# Shaping a nanobody against an acidic DUF1292 surface

How can a binder grip a surface crowded with negative charge? This site on a DUF1292 domain-containing protein from Eubacteriales mixes acidic loops and helices with nonpolar side chains. Carboxylates are costly to remove from water, so a nanobody must offer polar partners to those it covers.

Target sequence: MEKIKFKIEGSEEFDEFFVLASTVVAGCTYLLVTEDEEGDSDCYILLEKTSENMDEIAYEIVEDEVTLGSLSKIFEELIDDISIEQ

Starting nanobody, numbered sequentially along its chain: EVQLLESGGGLVQPGGSLRLSCAASGRSLSLFILAWFRQAPGKERELVSEIGIRGHANYADSVKGRFTISRDNSKNTLYLQMNSLKPEDTAVYYCNAKFKLAPLKGDYWGQGTLVTVSS

Structure prediction before any mutation:
């Protein structure tokens, strides 16, 4: 699994995450990501956004509890459909 | 809310095997890190093994090579296969599930299942 750099909105730095799953809800793209492939670190949901520079994609870490609750159920289904390989 | 129920404990002779199960209800375990802890009488609860969202497992040194943790998200169940059991493995074994989607929190425990390893 490859670690990918993400431009986080409001930051001059890139964060590196592993992508576990992605989905589109109401026209918005969300990514489920983690800092640690082995699983001791938290997961986050990233919302794909268009940056002020229209040729660059930036991401917002979703923190709204209602939104996280809804998206977590979708991602739980996506992860359940993926076989765990050793 | 998540409810965890352990099963599979019992009395076994040294060198024997047991398989513990932890069934969850109320919510999918898919975004949880899962673990087995154990507590012997008079001792502090200790981590036995944990398994990440992607299935990567870690073990306490005292059980490496003898115990195998696994998860089956389709059955919403965590397992611990315990082989070559020793008297020092005697303890109450607890299932633990920790929700990992930040900033949401969740840390859930079962009530435990007793494992006794005795001649």

All structures and binding effects here are computed, and experiments might show otherwise. Each variant is compared with the template, the best design so far.

## R27Q

What happens when glutamine replaces arginine in CDR1?

Prediction: Predicted binding is essentially unchanged, and the template stays. Arg27 hydrogen-bonds to target Ser72 and forms a salt bridge with Glu76, which glutamine only grazes. A new hydrogen bond from framework Asn73 to target Asp80 may compensate.

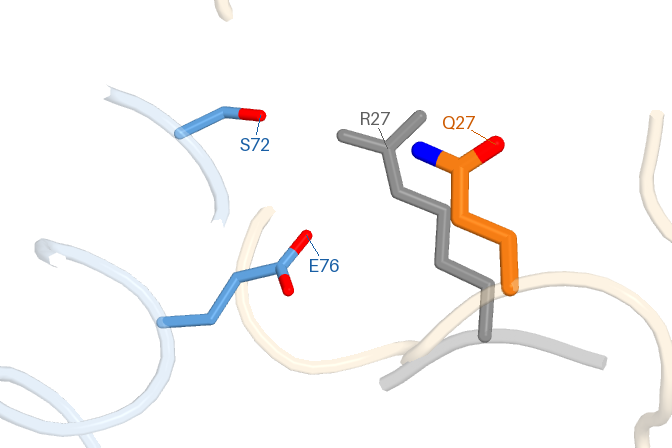
R27Q near target Ser72 and Glu76, with the old side chain gray, the new one orange and target residues blue. In every panel, a dashed line is a polar contact in that particular model; some don't hold up in repeat predictions, and the text doesn't count them.

## K100Y + P103K

What if CDR3 trades a lysine for tyrosine and a proline for lysine?

Prediction: The pair is expected to hurt greatly. Lys100 has a salt bridge to target Asp42 and a backbone hydrogen bond with Cys43, while Pro103 rests on target Leu68. The variant cannot be placed reliably, and neither change can be singled out.

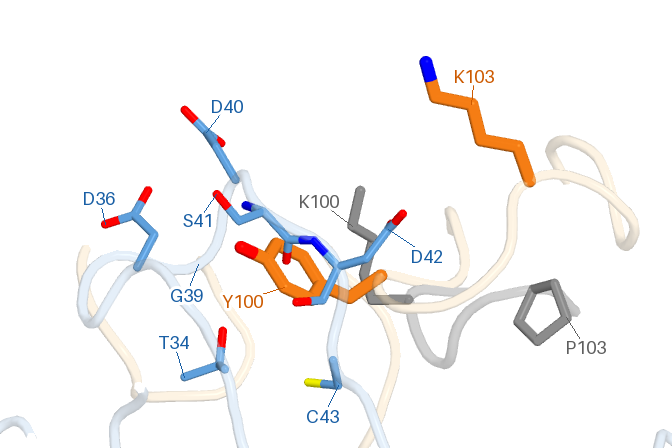
K100Y + P103K laid onto the template's pose, with target Asp40, Asp42 and Cys43.

## S28Y + K100W

How do aromatic rings fare in CDR1 and CDR3?

Prediction: The calculation strongly disfavors them. Ser28 normally lies against target Glu76, but no dependable binding arrangement emerges here. Tryptophan cannot reproduce Lys100's charge pairing with target Asp42, which may contribute.

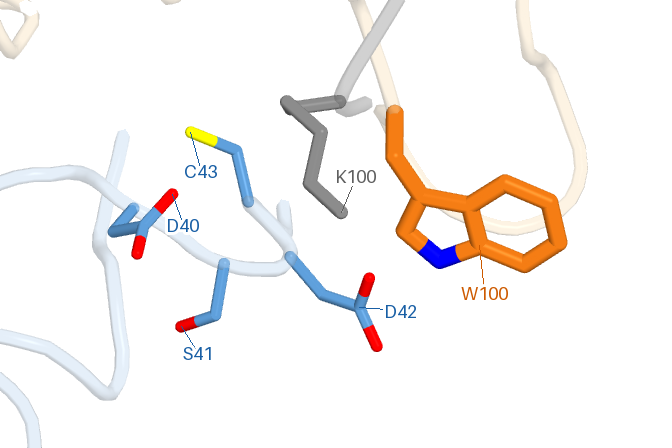
K100W beside target Asp42 and Cys43.

## L101F

Can phenylalanine stand in for this CDR3 leucine?

Prediction: This variant is expected to be a much weaker binder. Leu101 nestles among target Cys43, Tyr44, Ile45, Leu68 and Ser72. This change alone leaves the binding geometry uncertain, suggesting that the hollow suits a branched side chain better than a broad, rigid ring.

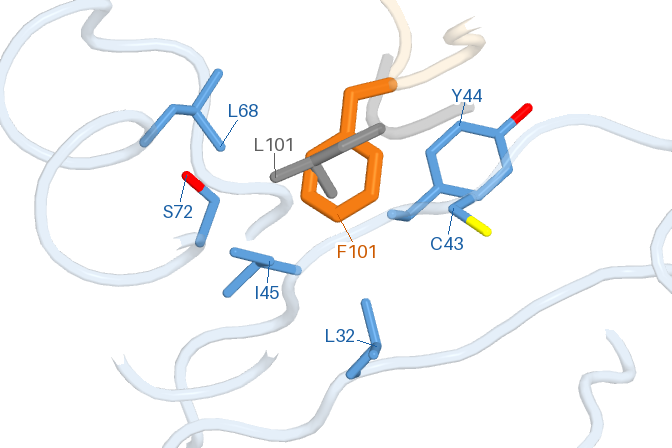
L101F among target Cys43, Tyr44, Ile45, Leu68 and Ser72.

## I53D

What does an aspartate do in CDR2?

Prediction: The modelled interaction gets weaker. Ile53 only brushes target Cys43, and aspartate only brushes Gly39 and Cys43. Repulsion from the acidic loop plausibly outweighs gains elsewhere, including a salt bridge from binder Lys105 to target Asp42.

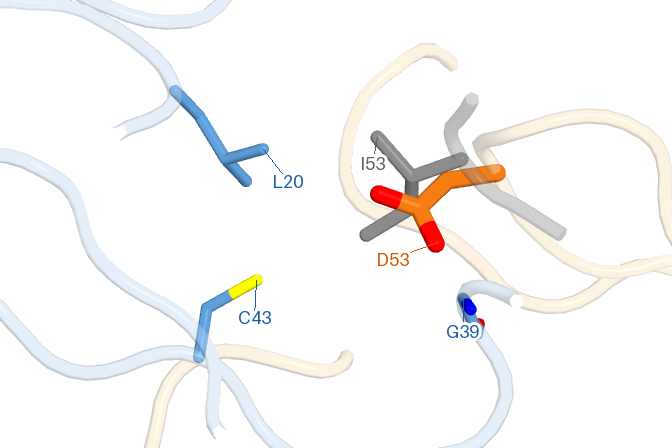
I53D near target Leu20, Gly39 and Cys43.

## I53E + F99S

What about glutamate there, with serine in CDR3?

Prediction: Predicted binding is sharply reduced. Ile53 makes little contact, and Phe99 merely skims target Ser72 and Glu76, so direct contacts do not explain why no reliable complex results. Added negative charge or lost support for CDR3 could be responsible.

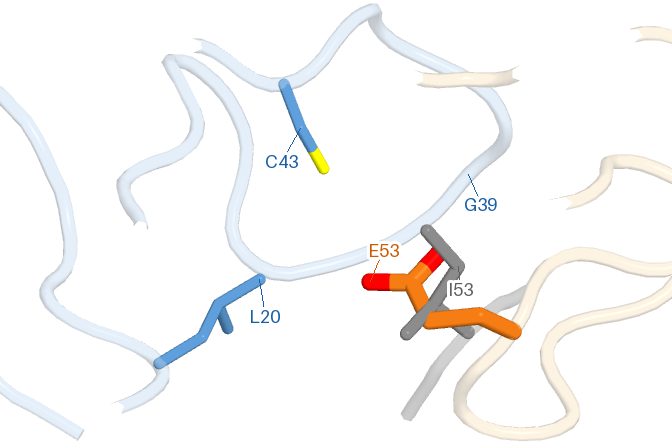
I53E near target Leu20, Gly39 and Cys43.

## I33N

How does a polar amide compare with isoleucine in CDR1?

Prediction: The change is expected to help, and it enters the template. Ile33 leans on target Asp40, whereas asparagine hydrogen-bonds to its backbone. Binder His56 also gains a hydrogen bond to Asp40, and binder Glu50 no longer sits close to that like charge. Better polar matching probably explains the gain.

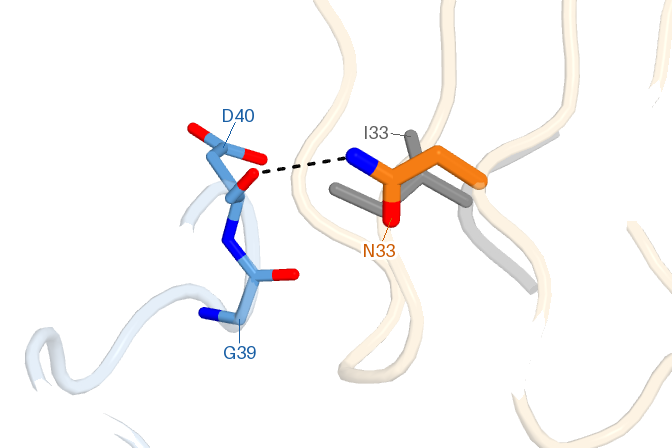
I33N beside target Gly39 and Asp40.

## I53Y + N58K

What follows from placing tyrosine and lysine in CDR2?

Prediction: The modelled interaction gets stronger, and both changes are kept. Where isoleucine hardly reaches the target, Tyr53 contacts target Leu20, Asp40 and Cys43 and hydrogen-bonds to Thr34 and the Ser41 backbone. Asn58 grazes target Asp40, while Lys58 finds no steady partner. Tyrosine's ring and hydroxyl seem suited to this mixed surface, though the pair shares the credit.

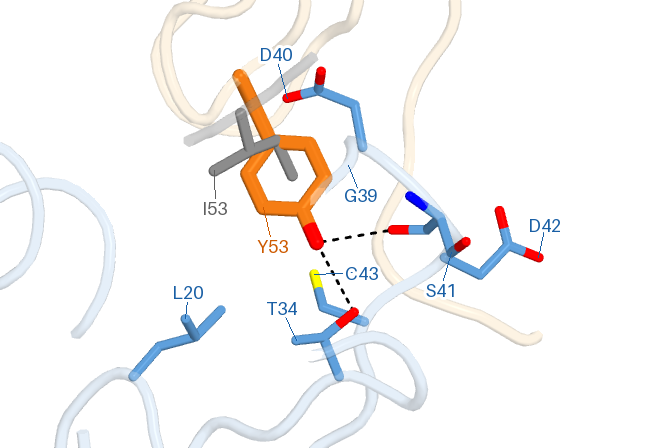
I53Y among target Leu20, Thr34, Asp40, Ser41 and Cys43.

## N33I + G52S

What if isoleucine returns to CDR1 while a CDR2 glycine becomes serine?

Prediction: The calculation favors this pair, which is carried forward. Gly52 scarcely meets target Asp40; serine fits against Gly39 and Asp40 and hydrogen-bonds to the Glu38 backbone. Binder position 33 trades its hydrogen bond for packing against Asp40. Serine may offset that lost bond, but the effects are not separated.

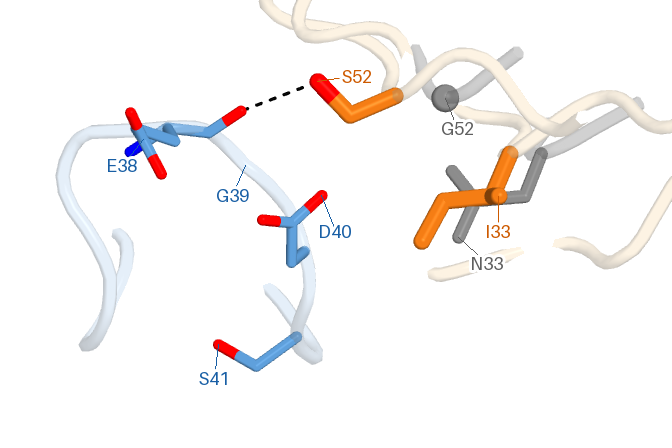
N33I + G52S beside target Glu38, Gly39 and Asp40.

## F99Y

Does adding a hydroxyl to this CDR3 ring matter?

Prediction: The calculation is about neutral, so Phe99 stays. Phenylalanine skims target Glu76, and tyrosine skims both Ser72 and Glu76, apparently without a partner for its hydroxyl. Binder Leu31 loses contact with Ser72.

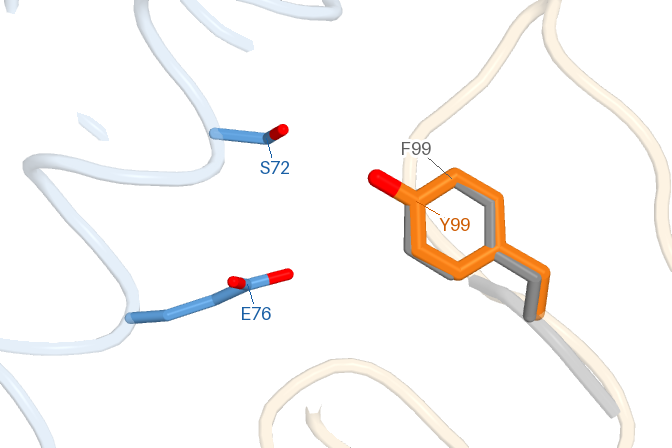
F99Y near target Ser72 and Glu76.

## L31Y + L104W

How do aromatics compare with two leucines in CDR1 and CDR3?

Prediction: A far weaker binder is expected. Leu31 sits against target Ser72 and Glu76, and Leu104 against target Glu65 and Leu68. The rings may be too bulky for these helical contacts, although the variant yields no trustworthy structure to check.

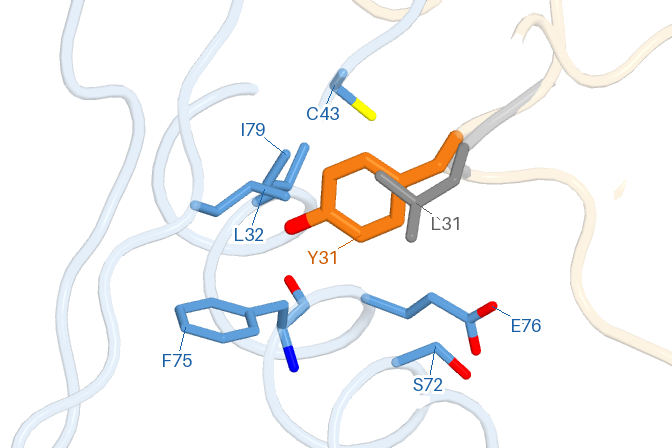
L31Y laid onto the template's pose, near target Leu32, Ser72 and Glu76.

## L31W + P103R

What about tryptophan in CDR1 with arginine in CDR3?

Prediction: Predicted binding is greatly reduced. The changes replace Leu31, on the target helix, and Pro103, against target Glu63 and Leu68. New contacts cannot be assigned with confidence; crowding and lost loop rigidity are both possible causes.

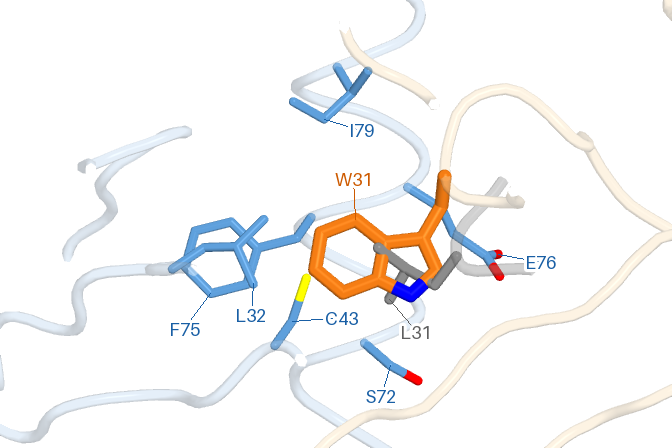
L31W near target Leu32, Ser72, Phe75 and Glu76.

## R54W + H56Y

What do tryptophan and tyrosine bring to CDR2?

Prediction: The modelled interaction gets much weaker. Arg54 hydrogen-bonds to the target's Glu37 backbone, and His56 to target Glu38 and Asp40. Trp54 touches target Met1, Leu20, Thr34 and Glu37, and Tyr56 touches target Glu38, but those bonds vanish, as does binder Ser52's bond to Glu38. Packing seems a poor substitute for them.

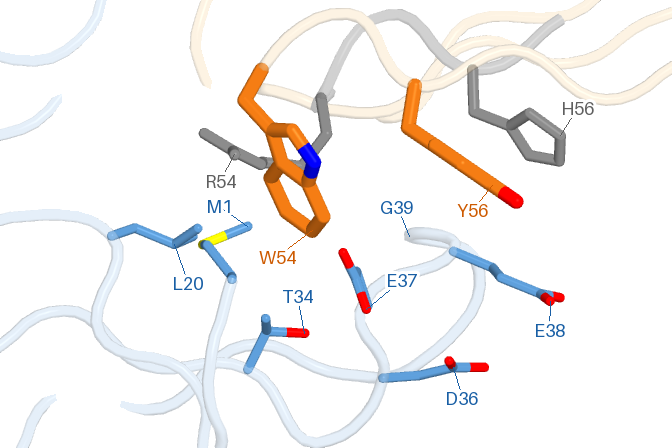
R54W + H56Y near target Met1, Leu20, Glu37 and Glu38.

## K100R + L104F

How does CDR3 respond to larger residues of similar chemistry?

Prediction: They are expected to hurt badly. Arg100 retains the salt bridge to target Asp42 and the backbone bond with Cys43, and Phe104 still meets target Glu65 and Leu68. Only a contact with target Ser41 disappears, which hardly explains so large a loss.

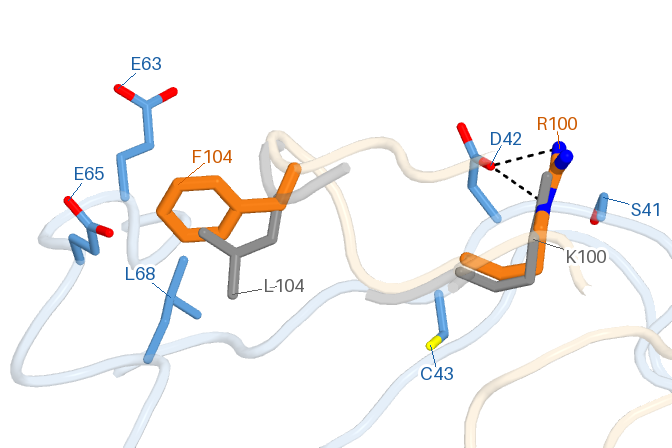
K100R + L104F with target Asp42, Cys43, Glu65 and Leu68.

## P103R

What does arginine alone do in place of the CDR3 proline?

Prediction: It is heavily disfavored by the calculation. Arginine hydrogen-bonds to the target's Glu63 backbone and touches Glu65, but gives up proline's contact with Leu68. Binder Lys100 also loses its salt bridge to target Asp42, suggesting that proline holds the loop in a useful shape.

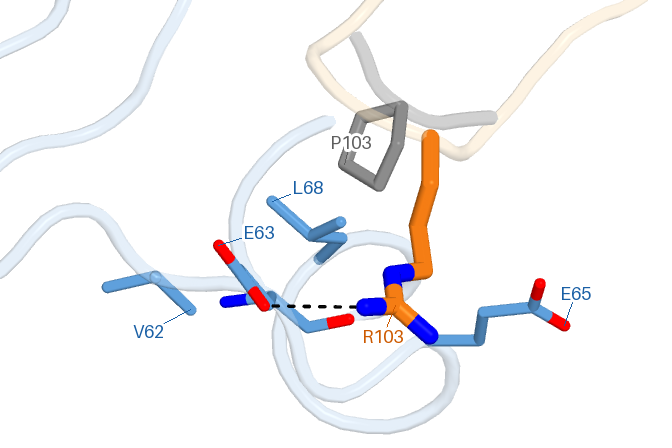
P103R near target Glu63, Glu65 and Leu68.

## S30R + R54D

What if CDR1 gains an arginine while CDR2 swaps one for aspartate?

Prediction: Predicted binding falls steeply. Ser30 hydrogen-bonds to target Asp80, and Arg54 lies along target Leu20, Glu38 and Gly39. The variant has no convincing placement. Arginine may crowd the helix, or aspartate may repel the acidic loop.

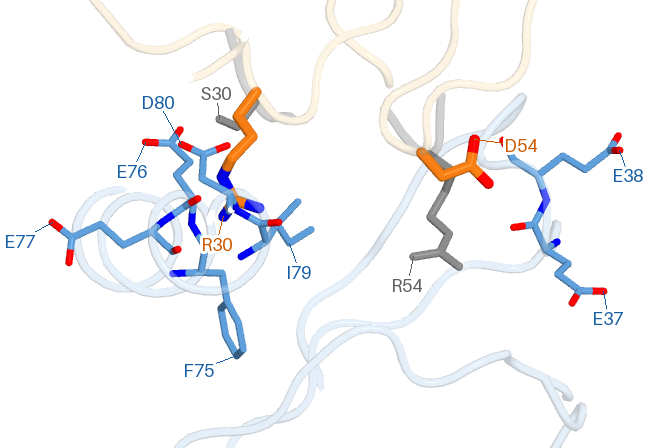
S30R + R54D laid onto the template's pose, with target Glu37, Glu38, Glu76 and Asp80.

## R27Q

How does this CDR1 change fare in the current template?

Prediction: Again, little difference in binding is expected, and Arg27 stays. Arginine now has no persistent target contact, and glutamine only brushes target Glu76, so the position appears peripheral.

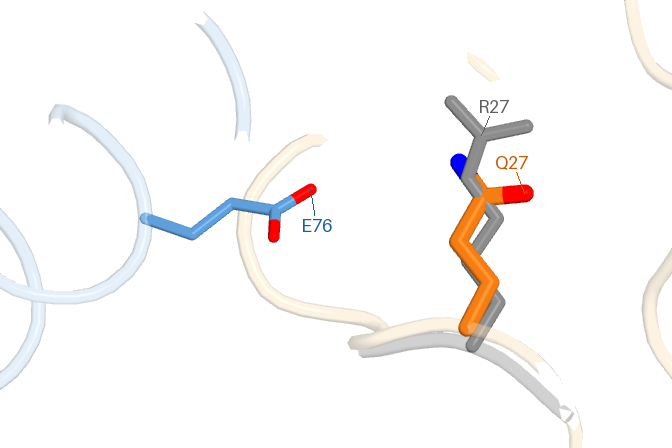
R27Q near target Glu76.

## Y53I + K100M

What if isoleucine returns to CDR2 and methionine enters CDR3?

Prediction: This is expected to be a much weaker binder. Ile53 touches only target Gly39, losing tyrosine's broad packing and its hydrogen bonds to Thr34 and Ser41. Met100 preserves lysine's packing and backbone bond but cannot form the salt bridge with target Asp42. Either loss could matter.

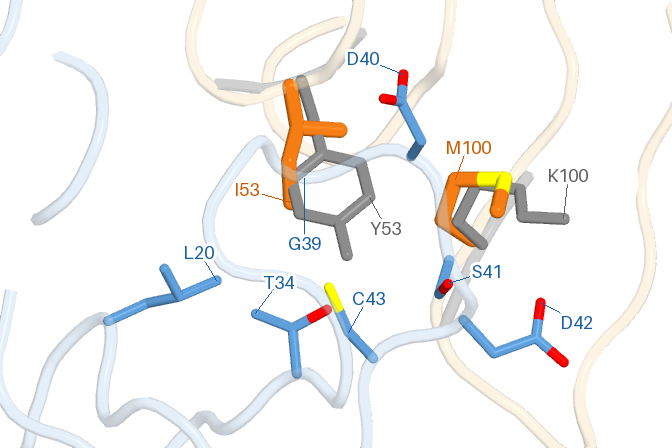
Y53I + K100M with target Thr34, Gly39, Ser41 and Asp42.

## What does this target want from a binder?

The best design carries G52S + I53Y + N58K and is predicted to bind far better than the starting nanobody.

Final sequence: EVQLLESGGGLVQPGGSLRLSCAASGRSLSLFILAWFRQAPGKERELVSEISYRGHAKYADSVKGRFTISRDNSKNTLYLQMNSLKPEDTAVYYCNAKFKLAPLKGDYWGQGTLVTVSS

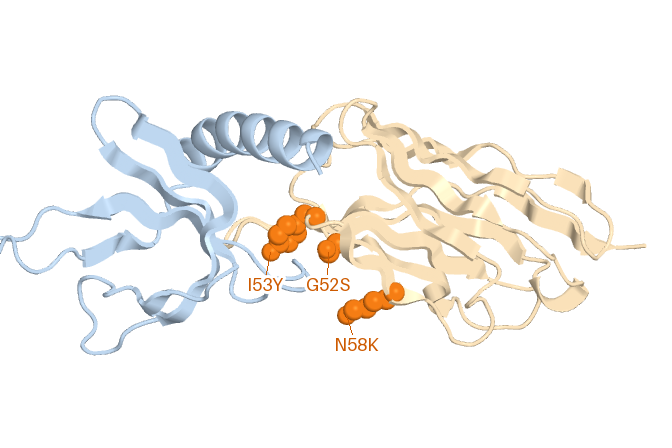
The final complex, with the target pale blue, the binder pale orange and side chains that differ from the start as orange spheres.

Along the target's acidic loop, the predictions favor hydrogen-bond donors and positive charge in CDR2: small Ser52, aromatic Tyr53, Arg54, His56 and Lys58, which forms a salt bridge with target Asp40 in the final complex.

In CDR3, they favor Lys100 opposite target Asp42, backbone bonds from Lys100 and Ala102 to target Cys43, and compact nonpolar Leu101, Pro103 and Leu104 around target Leu68. The evidence is most direct for Leu101 and Pro103, each changed alone. In CDR1, Ser28, Ser30 and Leu31 lie against target Glu76, while binder positions 27 and 99 tolerate the mild changes tried.

The calculations discourage adding acids to CDR2, trading its hydrogen bonds for packing alone, and enlarging the CDR3 contact residues. Even on this acidic surface, added positive charge seems to be favored only where its shape also fits.